# Interface mutations in a minibinder against a metal-dependent hydrolase

The target was a metal-dependent hydrolase from Bacteroidota.

Target sequence: MEIVFTGQAELLAALEESNHETLAFFDLPPAALALSYAPGKWTIRQLLHHLADAETVLYERIRRGIASPGQVVWGFDPDAWADKLNYATRDLASDRAIYAAIRRGIVLLAQTHYEPHGHQQYVHNETGLRTVKQEFDKVAWHNMHHLQQLRQALKQQQ

Starting binder sequence: GERVRPSLNTDETPAERREVTRQRMLGVLEELSRAAAATGDRDYRRFLLSTIAFIGADFVKKFLQ

Predicted complex (target, then binder):
């Protein structure tokens, strides 16, 4: 579910907490990474690869919204990415490193740009008029949504 | 043949997801049209109208061909 943070401090706290918990999931042993939150759904491994790729996408949208507002951005098909970018077999350690580095970049941008440039707009082809603030907020709530699925998948461990 | 693959975090079938995407894009075109009609800012209206044309062309390609 989307969350609207009231200010920079609340957003930064959510980014830190979601980052910390997500990195702990990246460090799970192979048996746990194979668990899924429901029959026919993605495994923990696949969710983590999705989070790393989503981080890169949201980072790019935020940078474009700050530097060159008034552009169109495109959604991506997560199932197509999971299939064609090999989420079942792709190197997890590489995506852990990418996720951590990009999250640091997003935090640094938020510290400078969340308030003064948060009002700047762009258009998402599926969600309409969006602001930079909304995209920063999405980094947190999208990760938090998937953390619920990661926690549920881990509960399948016996 | 058709390929079976795990679904992401959605319970939607591929056909349901396609229909949701179609409805969302129509909603965006409607939202932008209303904003373009309502604004008095000439440059903002031009941005909205060019965006409508761009997204509209993509909609035609994806859903009407």
């Amino acid at each position: 579910m989307e969350i609207v943070f009231t200010g920079q401090a609340e957003l930064l706290a959510a980014l830190e907490e979601s980052n910390h918990e997500t990195l702990a999931f990246f460090d799970l042993p192979p048996a746990a990474l194979a668990l899924s939150y429901a029959p026919g759904k993605w495994t923990i491994r696949q969710l983590l690869h999705h989070l790393a790729d989503a981080e890169t996408v949201l980072y790019e949208r935020i940078r474009r919204g700050i530097a060159s507002p008034g552009q169109v951005v495109w959604g991506f098909d997560p199932d197509a990415w999971a299939d064609k970018l090999n989420y079942a077999t792709r190197d997890l350690a590489s995506d852990r490193a990418i996720y951590a580095a990009i999250r640091r970049g997003i935090v640094l941008l938020a510290q400078t740009h969340y308030e003064p440039h948060g009002h700047q707009q762009y258009v998402h082809n599926e969600t309409g008029l969006r602001t930079v603030k909304q995209e920063f907020d999405k980094v947190a709530w999208h990760n938090m949504h998937h953390l619920q699925q990661l926690r549920q998948a881990l509960k399948q461990q016996q | 043949g058709e390929r079976v693959r795990p679904s992401l975090n959605t319970d939607e079938t591929p056909a349901e997801r396609r229909e949701v995407t179609r409805q969302r894009m129509l909603g965006v075109l409607e939202e932008l049209s209303r904003a373009a009609a309502a604004t008095g800012d000439r440059d903002y209206r031009r941005f909205l109208l060019s965006t409508i044309a761009f997204i509209g062309a993509d909609f035609v390609k994806k859903f009407l061909q």

All structures and binding changes described here were computed predictions, not measurements.

## Trial 1: R24N

Predicted binding to the target under R24N was impaired. In the starting binder, R24 in helix 1 lay against target loop residue E126. Asparagine is shorter and lacks the positive charge that complements glutamate, which may have mattered, but the variant could not be placed reliably. The starting design remained the parent sequence.

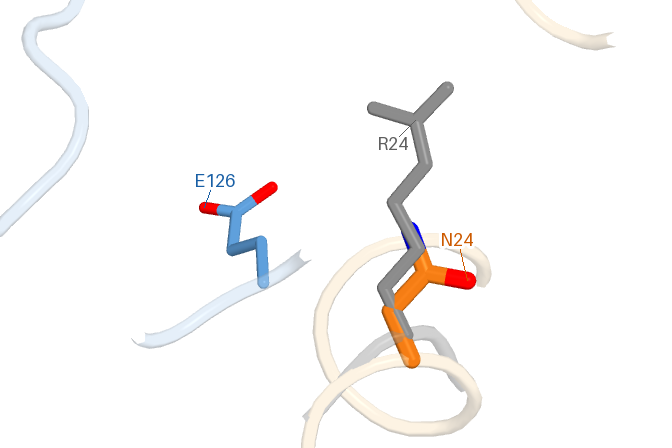
R24N beside target E126, with the old side chain in gray, the new one in orange and the target in blue. Here and below, any dashes link polar atoms that lie close in one sampled model; the description keeps to bonds found in a majority of the models.

## Trial 2: E31Y and Y44L

The computed verdict on E31Y with Y44L was greatly reduced binding. Binder E31 had hydrogen-bonded to the backbone of target L129, and Y44 in helix 2 to target Q121. Leucine cannot replace the tyrosine's hydrogen bond, but with two mutations and no dependable pose, the cause stayed unresolved. Neither was kept.

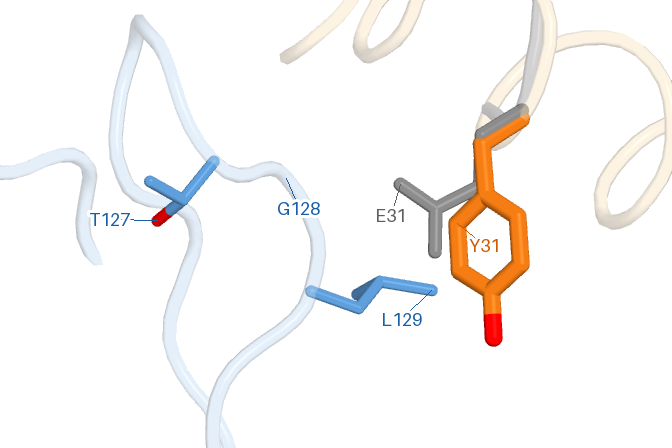
E31Y, overlaid on the parent pose, near target T127, G128 and L129.

## Trial 3: F47V

When F47V was applied, binding was expected to weaken. The ring of F47 in helix 2 had rested on target G70 and V123. Valine might have fitted poorly because its branched side chain is disfavored in helices, although no reliable complex was available to support this. The parent sequence was retained.

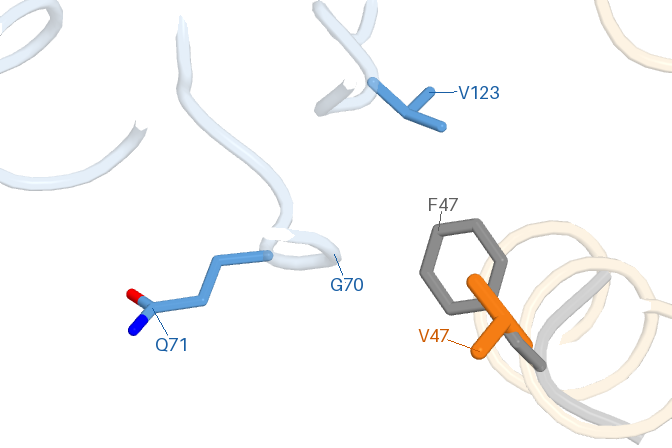
F47V, overlaid on the parent pose, near target G70, Q71 and V123.

## Trial 4: V28R and E31F

Modelling V28R with E31F suggested much poorer binding, and both were dropped. In helix 1, V28 had fitted against the target's E126, T127 and G128, while E31 met target L129. Arginine may have been too large for that space, and a phenylalanine side chain cannot form the bond that E31 made. The new contacts were uncertain.

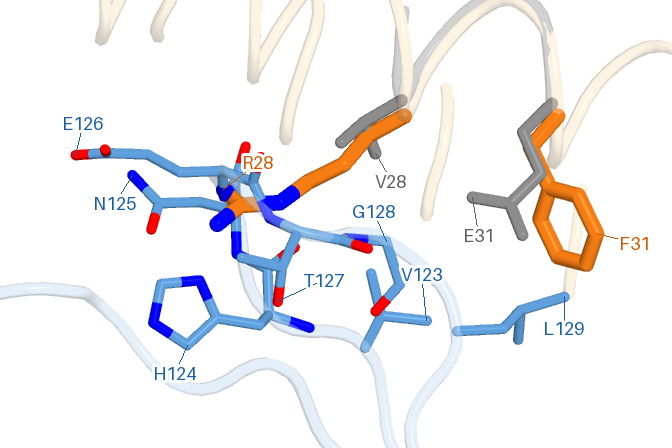
V28R and E31F, overlaid on the parent pose, along target V123 to L129.

## Trial 5: T10G, R24H and E31V

The predicted outcome of T10G, R24H and E31V was a large loss of binding. The backbone of binder loop residue T10 had bonded to target K41, while R24 and E31 touched target E126 and L129, respectively. Glycine could have loosened the loop as the helix lost polar reach, but no clear binding mode emerged. The set was discarded.

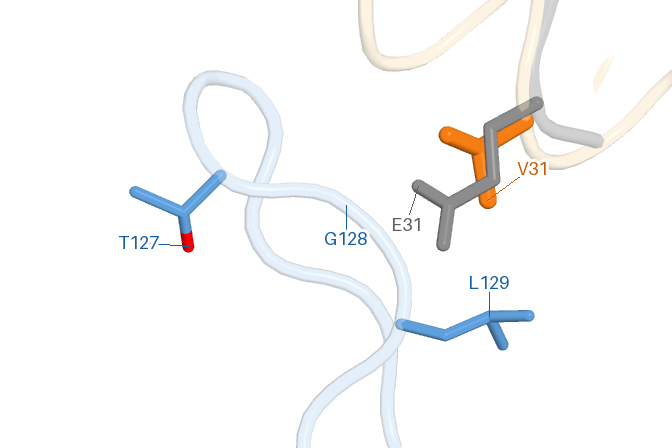
E31V, overlaid on the parent pose, near target T127, G128 and L129.

## Trial 6: L8E, M25L and K62R

Per the model, L8E, M25L and K62R together probably lowered affinity sharply. Binder loop residue L8 had nestled among target W42, H50 and P78, whereas the binder's helical M25 and K62 only grazed the target around N125. A charge in the leucine's largely nonpolar site was a plausible cause, though it was not tested alone and the variant's placement was unreliable. None was retained.

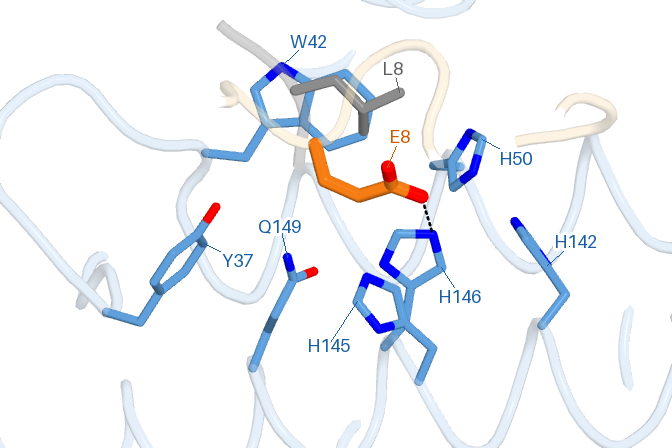
L8E among target residues including Y37, W42, H50 and H146.

## Trial 7: N9A and M25H

Modelled binding under N9A and M25H was impaired, so the parent sequence stood. Alanine removed the amide through which binder loop residue N9 had hydrogen-bonded to target H145. M25 in helix 1 had made only marginal contact with target N125 and E126, and without a trustworthy pose the histidine's effect was unknown.

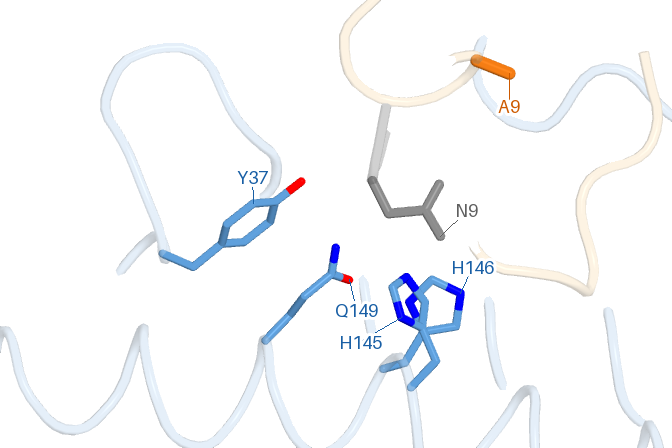
N9A, overlaid on the parent pose, near target Y37, H145, H146 and Q149.

## Trial 8: T51A

The computed verdict on T51A was greatly improved binding. T51 in helix 2 had touched target V72 and V123, whereas alanine touched only V123. Binder F47 gained contacts with target Y122 and L129, and binder V28 with target N125, although binder E31 lost its hold on L129.

Alanine is small, nonpolar and favorable in helices, so it may have let the binder settle more closely against this hydrophobic patch. T51A entered the parent sequence.

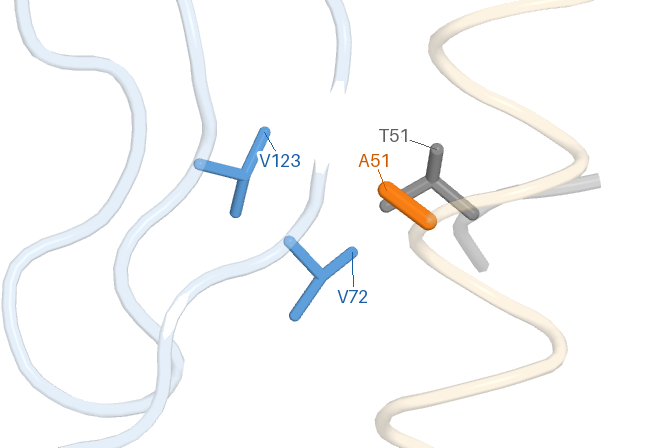
T51A beside target V72 and V123.

## Trial 9: N9L and I55Y

When N9L and I55Y were applied, binding was expected to weaken substantially. Binder loop residue N9 had no persistent partner in the new parent sequence, but I55 in helix 2 lay against target V72, W74 and N125. A bulky tyrosine may have crowded that site, although the complex was too uncertain to show it. Both mutations were rejected.

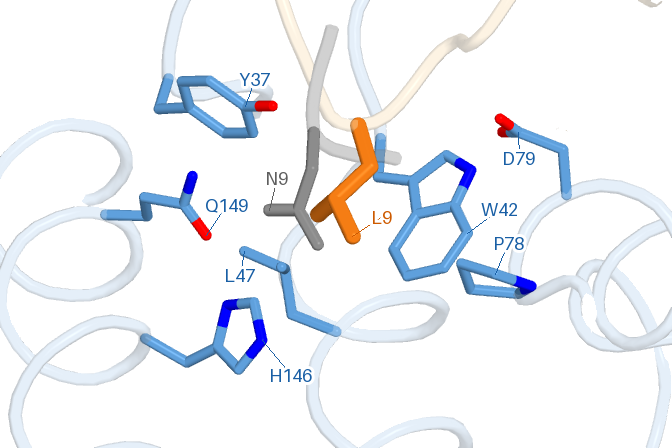
N9L with target residues including Y37, W42, P78 and H146.

## Trial 10: R5D, E12L and R24N

Modelling R5D, E12L and R24N suggested better binding, with a shifted pose. In the binder loop, R5 had lacked a stable partner, whereas D5 formed salt bridges with target R61 and K138 and a hydrogen bond with target H124. Binder E12 had also been unengaged, and L12 merely brushed target D79. In helix 1, N24 replaced the arginine's salt bridge to target E126 with a hydrogen bond.

Binder P6 and S7 also picked up target E126 and F76, respectively, while binder L8 left target W42. Because R24N alone had been unfavorable in the starting design, matching D5 to a basic patch was an attractive but unisolated explanation. All three mutations were carried forward.

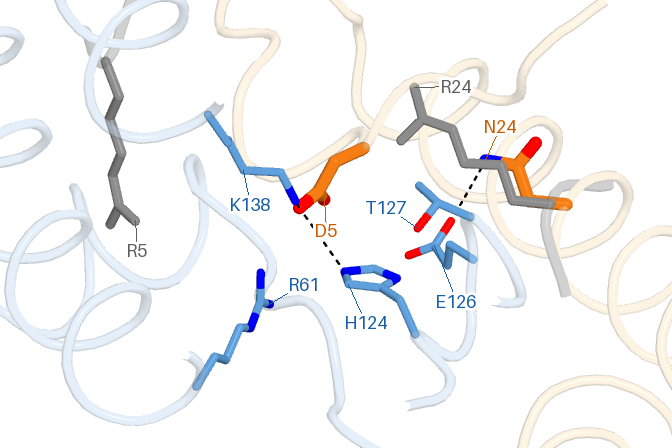
R5D and R24N, with the old binder overlaid on the new pose, near target R61, H124, E126 and K138.

## Trial 11: S7W and T21K

The predicted outcome of S7W with T21K was a loss of binding. Binder loop residue S7 had hydrogen-bonded to the backbone of target F76. Tryptophan exchanged that bond for broad contact with target A54, V57, L58, F76, K138 and H142. In helix 1, K21 still touched target E126 but lacked the threonine's hydrogen bond, and binder D5 lost its bonds to target R61 and H124. The added packing apparently did not repay these polar losses, and the pair was dropped.

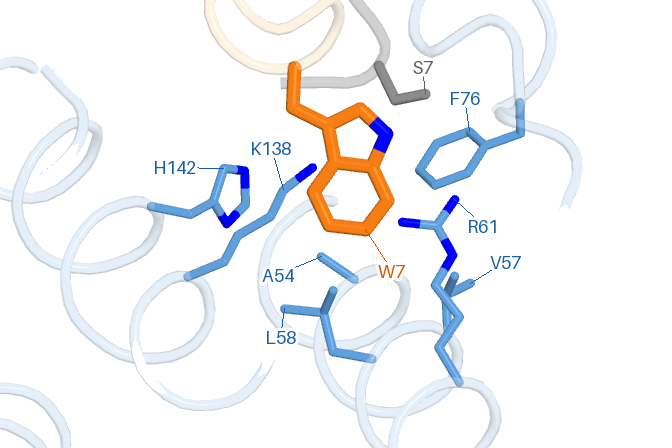
S7W among target A54, V57, L58, R61, F76, K138 and H142.

## Trial 12: R17L

Per the model, R17L probably lowered affinity. R17 in helix 1 had formed salt bridges with target D77 and D79 and leaned on the intervening P78. Leucine touched only D77, and binder S7 lost its bond to the target F76 backbone. This acidic loop appeared to prefer a positive partner, and R17 was kept.

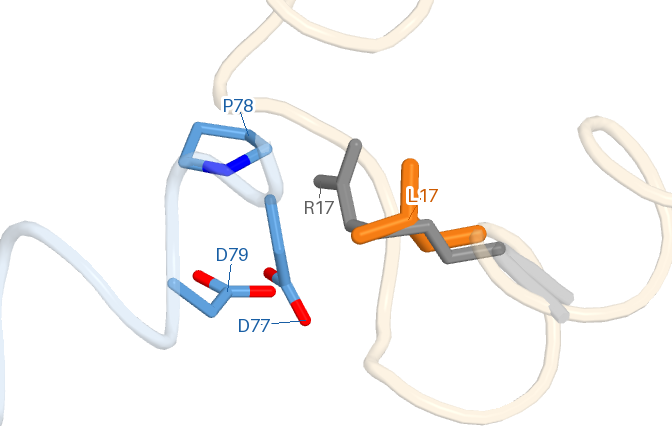
R17L beside target D77, P78 and D79.

## Trial 13: D5L, L8T and V28S

Predicted binding under D5L, L8T and V28S was severely impaired. In the binder loop, L5 lost all of the aspartate's interactions with target R61, H124 and K138. Binder L8 had by now lain against target K138, W141 and H142, whereas T8 only skimmed target H50, F76 and P78. In helix 1, S28 traded packing for hydrogen bonds to the target backbone at E126 and G128. Releasing two loop anchors probably outweighed those bonds, and the parent sequence was unchanged.

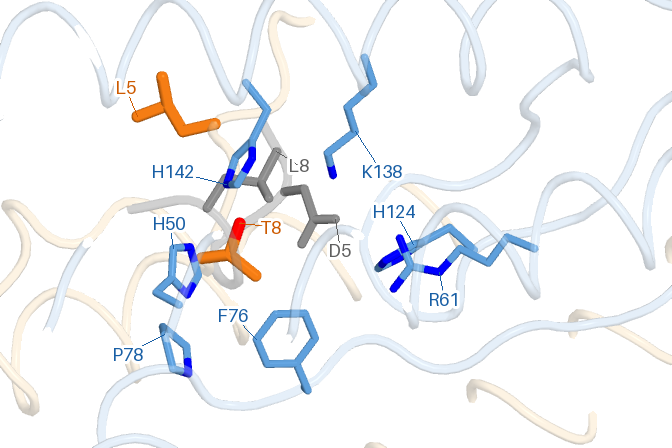
L8T and D5L with target H50, R61, F76, P78, H124, K138 and H142.

## Trial 14: F47S

The computed verdict on F47S was essentially unchanged binding. Binder F47 had covered target G70, Y122, V123 and L129, while serine scarcely reached G70. Target L129 lost contact with binder L48 but gained it with binder E31. The contacts did not readily explain this tolerance, but the ring seemed dispensable here, despite the earlier F47V result in a different background. F47S was not adopted.

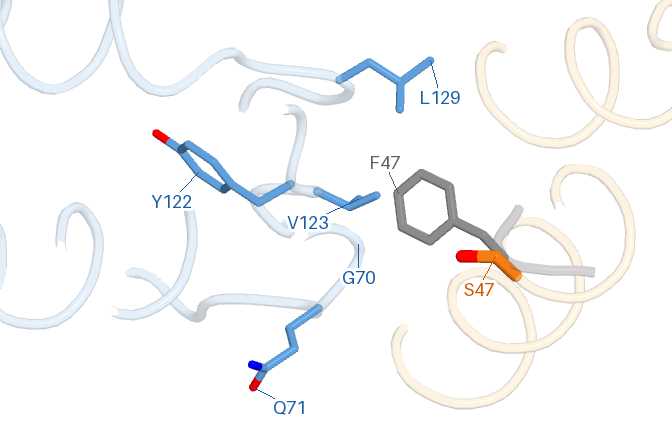
F47S near target G70, Q71, Y122, V123 and L129.

## Trial 15: P6T and F54Q

When P6T and F54Q were applied, binding was expected to strengthen. In the binder loop, T6 kept the proline's contact with target E126 and added a hydrogen bond that proline cannot donate. In helix 2, F54 had touched only target V72, whereas Q54 also reached target W74. Binder T10 gained contact with target H146, although binder D5 came close to the like charge of E126. Either mutation could have supplied the gain, and both joined the parent sequence.

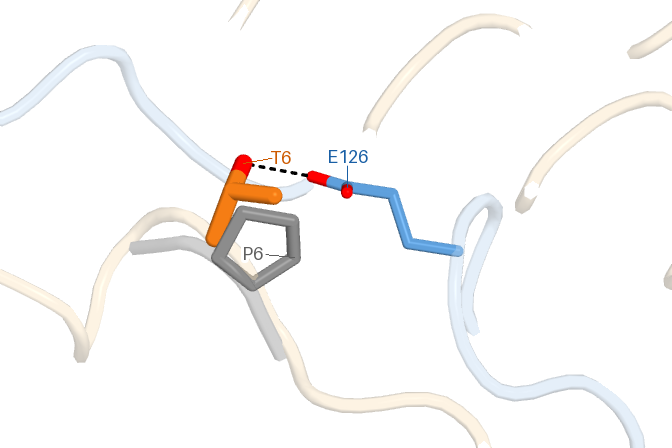
P6T beside target E126.

## Trial 16: V28I, F47N and D58N

Modelling V28I, F47N and D58N suggested poorer binding. Binder I28 retained the valine's contacts with target E126 to G128, and N58 in helix 2 still met target W74. Binder N47, however, held none of the ring's contacts, while binder E31 lost its bond to target L129 and binder Q54 left target W74. Since F47S had been tolerated, removal of the ring alone was an incomplete explanation. The set was not kept.

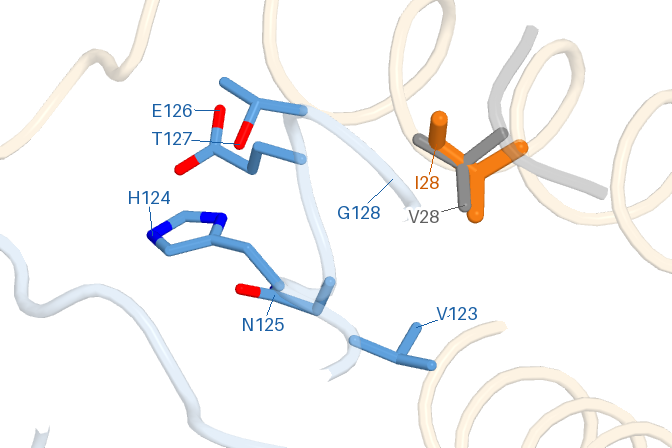
V28I along target V123 to G128.

## Trial 17: T10W, D11E and I55L

The predicted outcome of T10W, D11E and I55L was a loss of binding. Binder loop residue T10 had hydrogen-bonded to target Y37 and W42 and touched target H146, whereas tryptophan found no lasting partner. Binder E11 kept the aspartate's bond to target Y37 and added one to target Q149, but lost the backbone bond to target K41. In helix 2, L55 preserved the isoleucine's contacts and added target V123. Disruption of the loop thus seemed the likelier cause, and none was retained.

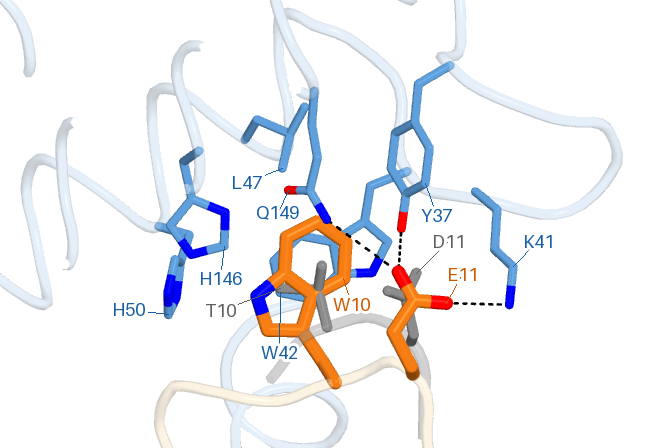
T10W and D11E near target residues including Y37, K41, W42, H146 and Q149.

## The final design and the target's preferences

The best design overall was the variant from trial 15, which carried R5D, P6T, E12L, R24N, T51A and F54Q. It was predicted to bind far better than the start, and its interface was modelled with confidence.

Final binder sequence: GERVDTSLNTDLTPAERREVTRQNMLGVLEELSRAAAATGDRDYRRFLLSAIAQIGADFVKKFLQ

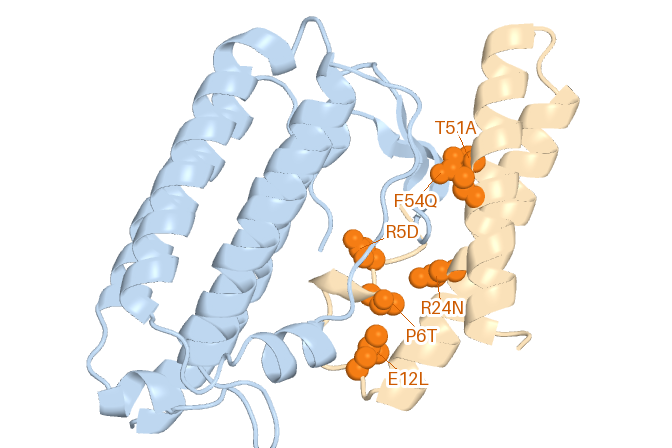
The final complex, with the target in pale blue, the binder in pale orange and side chains that differ from the start as orange spheres.

In the binder loop, the predictions favored an acid at position 5 facing target R61 and K138, and leucine at 8 against target W141 and H142. Small hydroxyl side chains at 6, 7 and 10 bonded to target E126, F76 and Y37, respectively. These preferences were inferred from combined mutations.

In the helices, they favored arginine at binder position 17 for target D77 and D79, hydrogen-bond donors at 21 and 24 for target E126, and a compact valine at 28. The clearest single gain came from alanine at 51 against target V123, while binder Q54 and I55 covered target V72 and W74. Positions 24 and 47 appeared to depend on the surrounding sequence.

The predictions argued against removing the charge at binder position 17. They also disfavored combinations that removed the acid at 5, made 8 polar, put nonpolar or aromatic residues at 31, or placed large side chains at 7, 10, 28 or 55. Overall, they favored complementary charges and small, well-placed side chains over added bulk.